# A helical minibinder against a ribbon-helix-helix protein

The target, a ribbon-helix-helix domain-containing protein from Alphaproteobacteria: MRKFSVIIAGRHATSISLEDEFYAALCALAAERNMTLNKLVTEIDGTRTTPNLSSALRLYVLKSLLEKLKSAQA

The starting binder, 74 residues long: MSKREKYRAKAVQGLKNILALIARPSLKGAKASRKRQKRVQKEIKNDPDLEDIKAAVALEIQLFEEMIIELLNQ

A model of the two together, with the target as the first chain:
């Protein structure tokens, strides 16, 4: 379990815990979009439907991987 | 170890298996991983406290299914 901090809209520091595998995937997705990790997390937090931000980030990673797999098949 | 911690670890293992299959595709491996995650899904389907884990596992199953389809169409 890796803990890291982000500053989300309005300069609120938030501590997030993700497994190393999810953290690495999230960083890679941010880089693909030319975004900092902080900016991507802020976007996900603003649109999430789950009460837990870490869970929203895990779901984002999984959804992104699924979309990439579907696009590669096309 | 709590039930939540146990099943979060099983969802993380699902992501590890997805990443391994992206790197080294295997029809046998994708089928085995799908079967494992379907068992996990069944074990938690009636637990109201694990909705975030249920969502992650459901997406993992979808990813394995797409991998299986792709490998069968090669």
């Amino acid at each position: 379990m890796r803990k890291f901090s982000v500053i989300i809209a309005g300069r609120h520091a938030t501590s997030i815990s993700l497994e190393d595998e999810f953290y690495a995937a999230l960083c890679a997705l941010a880089a693909e979009r030319n975004m900092t990790l902080n900016k991507l997390v802020t976007e996900i937090d603003g649109t999430r439907t789950t009460p837990n931000l870490s869970s929203a980030l895990r779901l984002y990673v999984l959804k992104s991987l699924l979309e990439k797999l579907k696009s590669a098949q096309a | 170890m709590s039930k939540r911690e146990k099943y979060r670890a099983k969802a993380v293992q699902g992501l590890k298996n997805i990443l391994a299959l992206i790197a080294r595709p295997s029809l046998k491996g994708a089928k085995a991983s799908r079967k494992r995650q379907k068992r996990v899904q069944k074990e938690i389907k009636n637990d109201p406290d694990l909705e975030d884990i249920k969502a992650a596992v459901a997406l993992e199953i979808q990813l394995f299914e797409e991998m299986i389809i792709e490998l069968l169409n090669q």

The site on the target is mostly helical. F22, A25, L59, V61, L62, L65, L66 and L69 supply its hydrophobic surface, while E19, E21, S55, R58, K63, K70 and Q73 add charged and polar groups. All structures and outcomes here are computed rather than measured, so real binding may differ.

## The two ends of binder helix 3

Trial 1. Under D52L, predicted affinity for the target goes down. Neither the aspartate version nor the leucine version can be placed reliably on the target, so contacts cannot explain the drop.

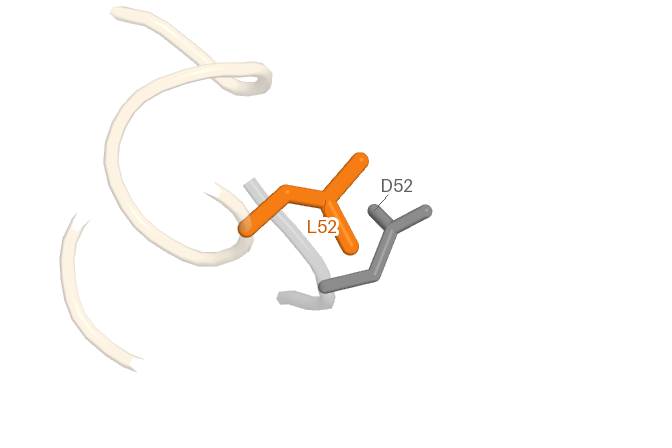
D52L, with the old binder laid onto the new pose and no target residue near enough to draw (close-ups show old side chains gray, new ones orange and target residues blue). Only one of the repeated predictions is pictured each time, with dashes for its possible hydrogen bonds; some don't hold up in repeat predictions, and the text doesn't count them.

Trial 2. The binder bearing E66Q is predicted to far outperform the starting design. It now docks in a defined way, with Q66 lying against target L69 and K70 and hydrogen bonding to target Q73. A neutral amide is probably easier to bury beside leucine than a carboxylate. E66Q is carried forward.

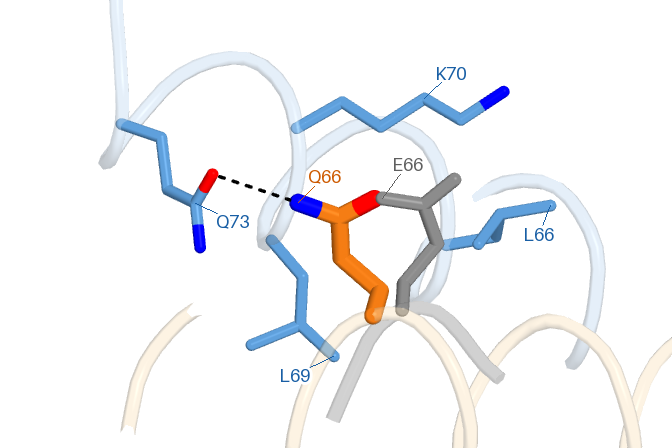
E66Q beside target L66, L69, K70 and Q73.

## The hydrophobic face

Trial 3. E60I on the binder: predicted binding is sharply down against the best design so far. E60 rests on target L62, yet hydrophobic isoleucine leaves the docking uncertain. Its branching near the backbone may fit poorly here.

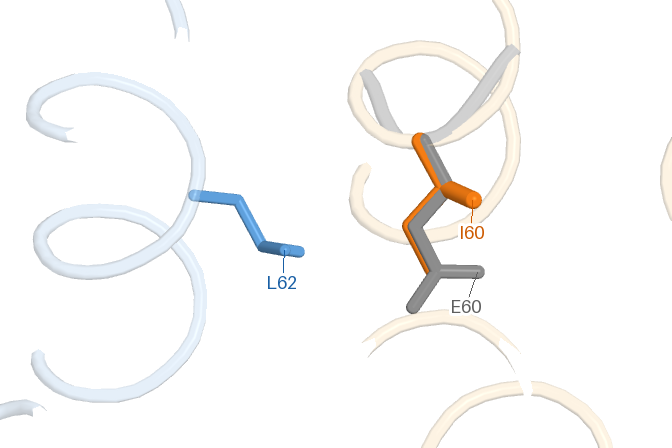
E60I, laid onto the earlier pose, with target L62.

Trial 4. Under L15I, modelled affinity falls steeply. L15, in helix 1, touches target E21 and F22, whereas its isomer gives no reliable complex. The two are similarly hydrophobic, so shape is the likely cause.

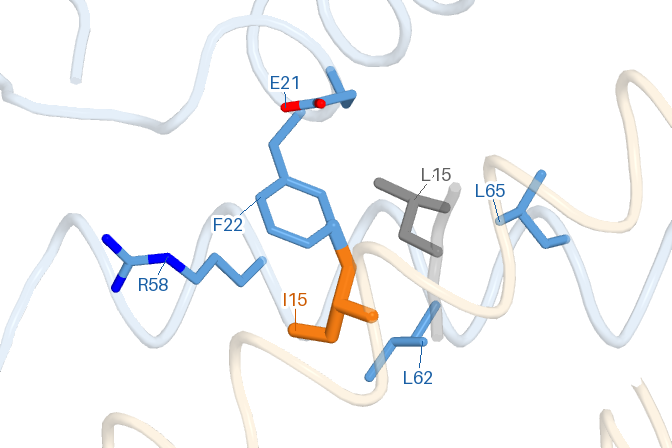
L15I beside target E21, F22, R58, L62 and L65.

Trial 5. The binder bearing M67W is expected to fall far short of the best design so far. Both side chains reach target L69 from helix 3, so the contacts do not explain the loss. The rigid indole may be harder to accommodate than flexible methionine.

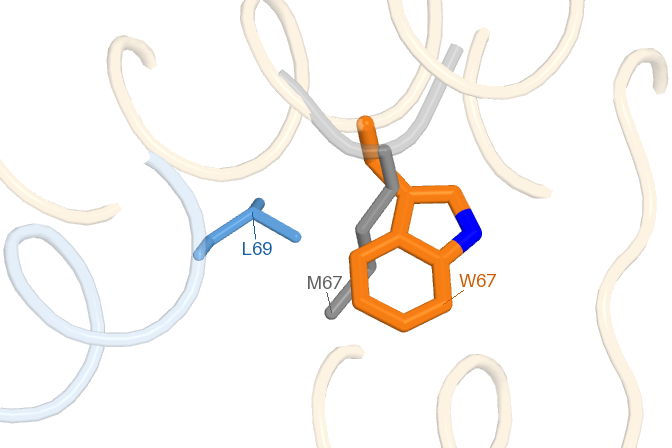
M67W beside target L69.

Trial 6. A55W on the binder: computed binding is far weaker. A55, in helix 3, sits against target L59, and tryptophan leaves the binder without a clear placement. There is probably little room beyond a methyl group.

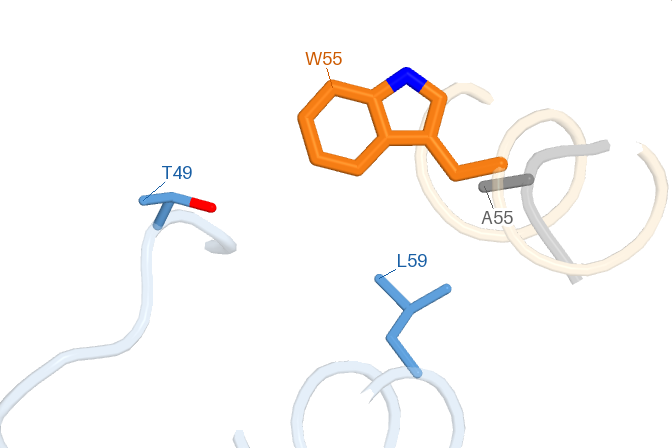
A55W beside target T49 and L59.

Trial 7. Under L63H, predicted affinity drops sharply. L63, in helix 3, nestles among target L62, L65, L66 and L69, and no dependable arrangement emerges with histidine. A polar ring presumably finds no hydrogen-bond partner among these leucine side chains.

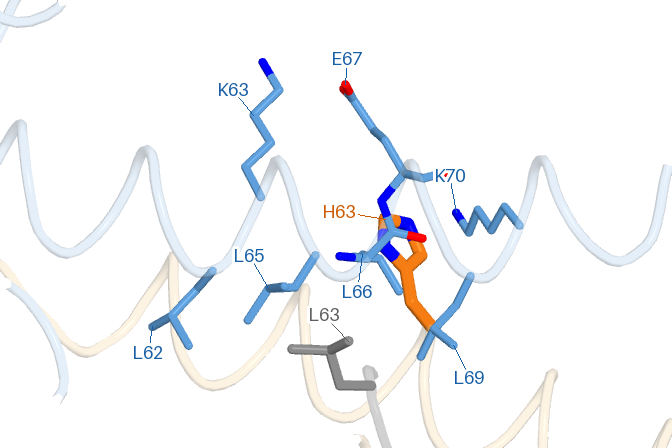
L63H, laid onto the earlier pose, with target L62, K63, L65, L66, E67, L69 and K70.

## The polar edge

Trial 8. The binder bearing D52H is predicted to do much worse than the best design so far. In that design, D52 touches target S55 and hydrogen bonds to it, while histidine makes the docking doubtful. The larger ring may be unable to reproduce that bond's geometry.

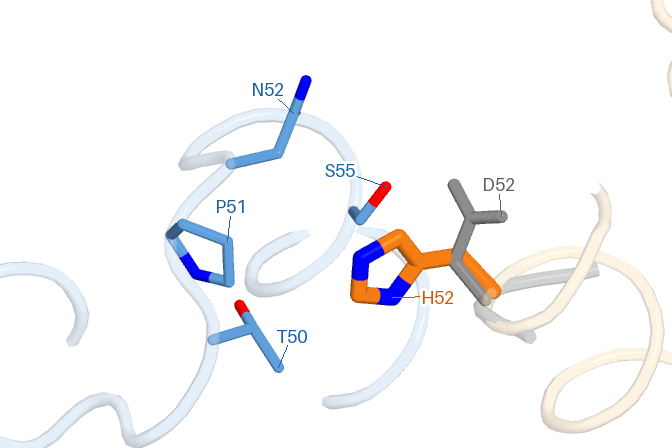
D52H beside target T50, P51, N52 and S55.

Trial 9. R8L on the binder: modelled binding is greatly reduced. R8, in helix 1, makes a salt bridge with target E19 but also lies near the positive target R58. Leucine removes both the attraction and the repulsion, and yields no trustworthy complex. It may be too short or too branched to compensate through packing.

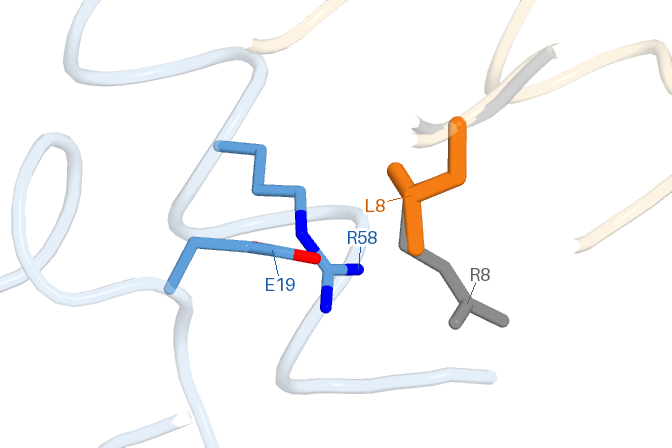
R8L, laid onto the earlier pose, with target E19 and R58.

Trial 10. Under D52Q, expected affinity falls a long way. Glutamine could in principle replace the hydrogen bond to target S55, but the binder's placement becomes uncertain. With leucine and histidine also disfavored, aspartate's short reach or its charge seems to matter.

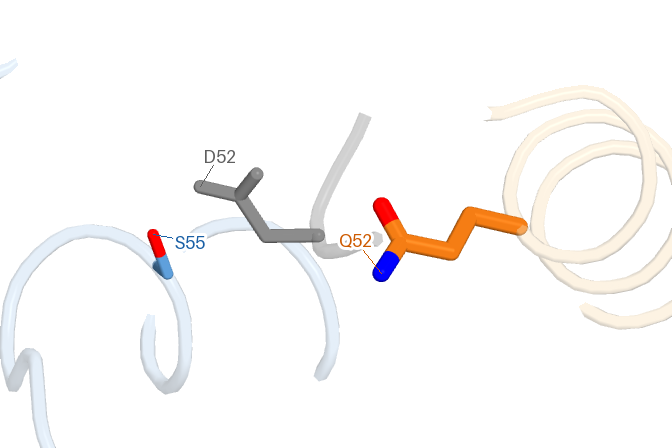
D52Q, laid onto the earlier pose, with target S55.

## Around target F22, L62 and L66

Trial 11. The binder bearing L15D is computed to trail the best design so far by a wide margin. Leucine's packing against target E21 and F22 gives way to an ill-defined complex. Aspartate offers little nonpolar surface and probably repels that glutamate.

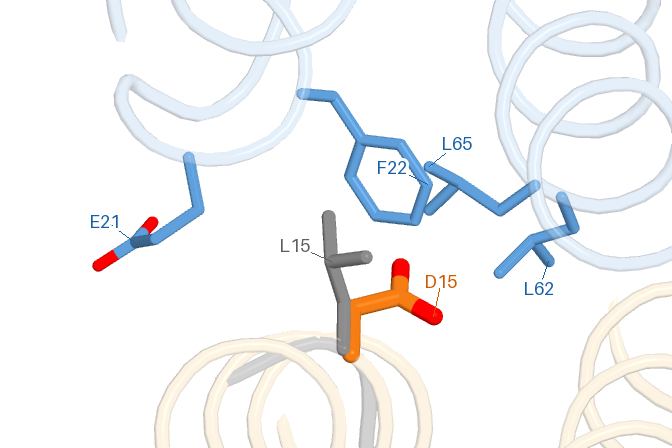
L15D, laid onto the earlier pose, with target E21, F22, L62 and L65.

Trial 12. L59K on the binder: predicted binding is steeply down. Binder L59, in helix 3, meets target L62, and the lysine variant has no settled position. Burying a charge at this leucine pairing is likely costly.

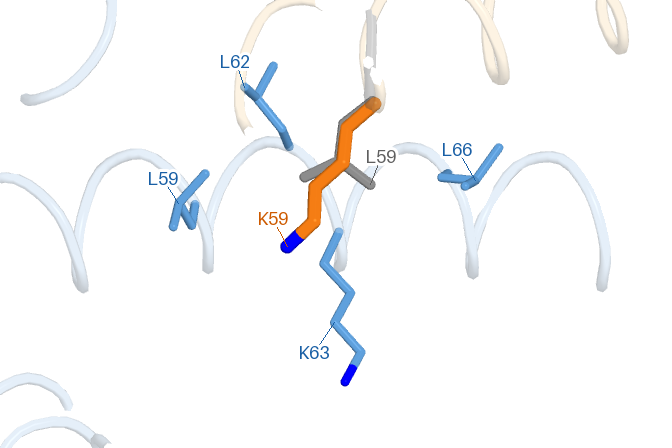
L59K, laid onto the earlier pose, with target L59, L62, K63 and L66.

Trial 13. Under Q62K, modelled affinity is much lower. Q62, in helix 3, lies against target L66, and lysine leaves the docking unresolved. A positive charge may be unwelcome on a target helix that also carries K63 and K70.

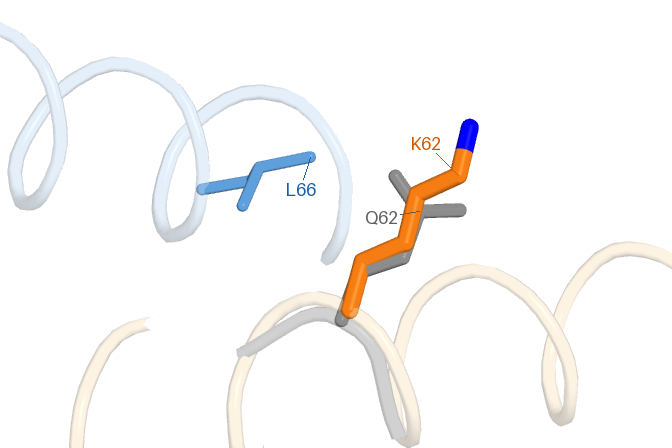
Q62K beside target L66.

## Beside target E19 and R58

Trial 14. The binder bearing R8M is predicted to outperform the best design so far. Methionine gives up the salt bridge to target E19, but packs against both that residue and target R58. Elsewhere, binder V12 gains contact with target E21, binder K16 loses its salt bridge to that glutamate, and binder R4 approaches the like-charged target R58.

Removing arginine's charge cannot be the whole explanation, since leucine does that too. Methionine's slender, flexible chain probably makes the difference. R8M is kept alongside E66Q.

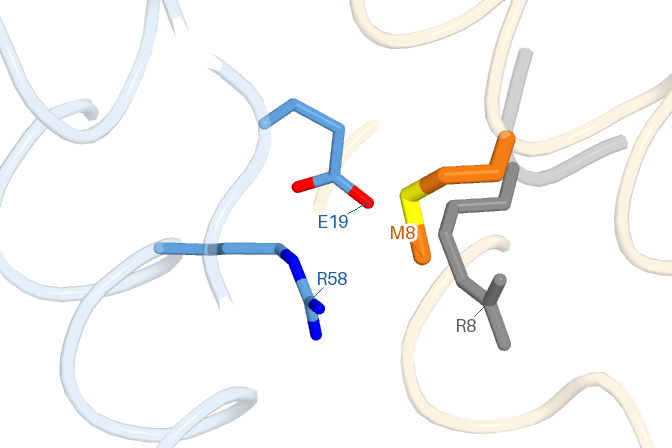
R8M beside target E19 and R58.

Trial 15. M8Y on the binder: expected binding is far weaker. Where methionine fits against target E19 and R58, tyrosine gives no reliable docking. This again suggests a need for a flexible, unbranched chain.

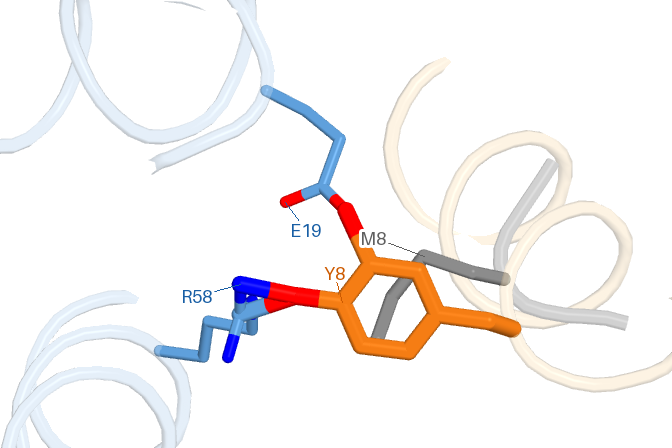
M8Y beside target E19 and R58.

## Where binder helices 1 and 3 meet the target

Trial 16. Under E60Q, predicted affinity holds steady. Glutamine keeps glutamate's contact with target L62, although binder E70 loses touch with target Q73. The charge at position 60 appears dispensable when the shape is preserved. The change is not carried forward.

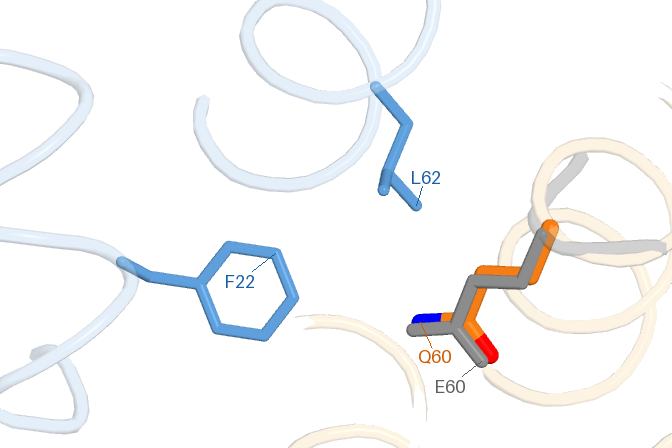
E60Q beside target F22 and L62.

Trial 17. The binder bearing L59D is modelled as much weaker than the best design so far. Leucine here contacts target L59, L62 and K63, whereas aspartate forms a salt bridge with target K70 in a shifted complex. Binder L15 moves onto target L62 and L65, and binder M8 and V12 leave target E19. The new ion pair apparently cannot repay the loss of the original packing.

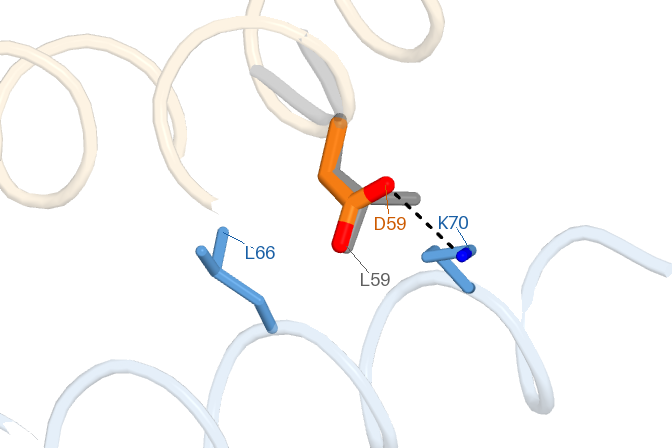
L59D, with the old binder laid onto the new pose, beside target L66 and K70.

Trial 18. L15F on the binder: predicted binding is up. Phenylalanine keeps leucine's contacts with target E21 and F22 and also reaches target V61 and L62. Binder L19 and I22 gain contacts with target E21 and L65, respectively, while binder M8 and V12 lose theirs with target E19 and E21. Binder R4 is no longer close to target R58.

The ring probably fills this hydrophobic patch better than leucine, isoleucine or aspartate can. L15F is kept.

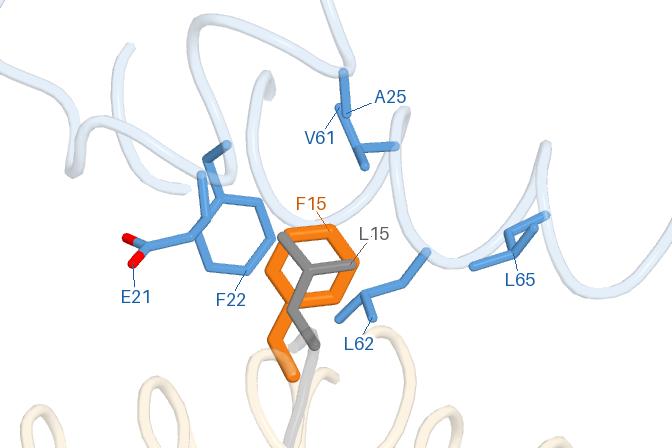
L15F beside target E21, F22, A25, V61, L62 and L65.

Trial 19. Under E60Y, computed affinity drops steeply. Tyrosine touches target L62 as glutamate does, but binder M8 loses contact with target R58. That alone hardly explains so large a fall. Taken with isoleucine and glutamine, the result suggests that position 60 prefers a slim, flexible, polar side chain.

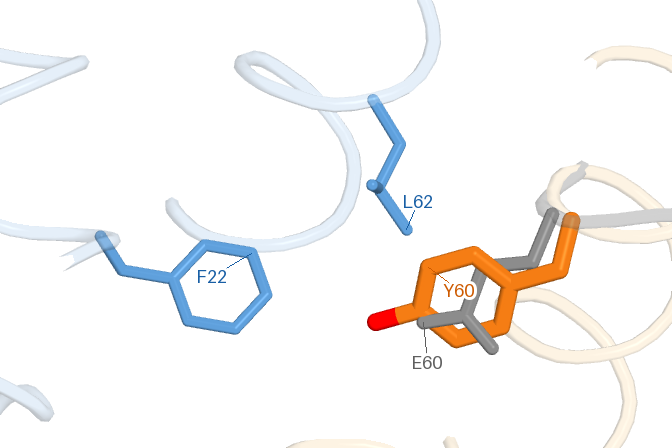
E60Y beside target F22 and L62.

## The whole interface

The best design overall carries R8M/L15F/E66Q. It is predicted to bind far better than the start, through a confidently modelled interface.

Its sequence: MSKREKYMAKAVQGFKNILALIARPSLKGAKASRKRQKRVQKEIKNDPDLEDIKAAVALEIQLFEQMIIELLNQ

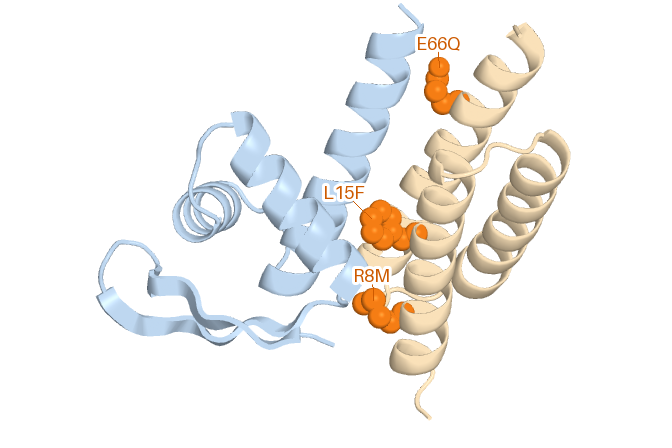
The final complex, with the target pale blue, the binder pale orange and side chains that differ from the start as orange spheres.

The predictions favor a binder that covers the target's hydrophobic face with two helices. On helix 1, they favor flexible methionine at position 8, against target R58, and phenylalanine at 15, spanning target F22, V61 and L62. On helix 3, binder L59, L63 and M67 follow the target's row of leucines, with small A55 at the start of that row.

Around this core, the predictions favor particular polar residues on the binder: aspartate at 52 to hydrogen bond with target S55, glutamate or glutamine at 60, and neutral glutamine at 62 and 66. They disfavor charge at binder position 59, acids at 15 and 66, lysine at 62, histidine at 63, large rings at 8, 55, 60 and 67, leucine at 8, and isoleucine at 15 and 60. Extra hydrophobic bulk is expected to help only where its shape suits the target.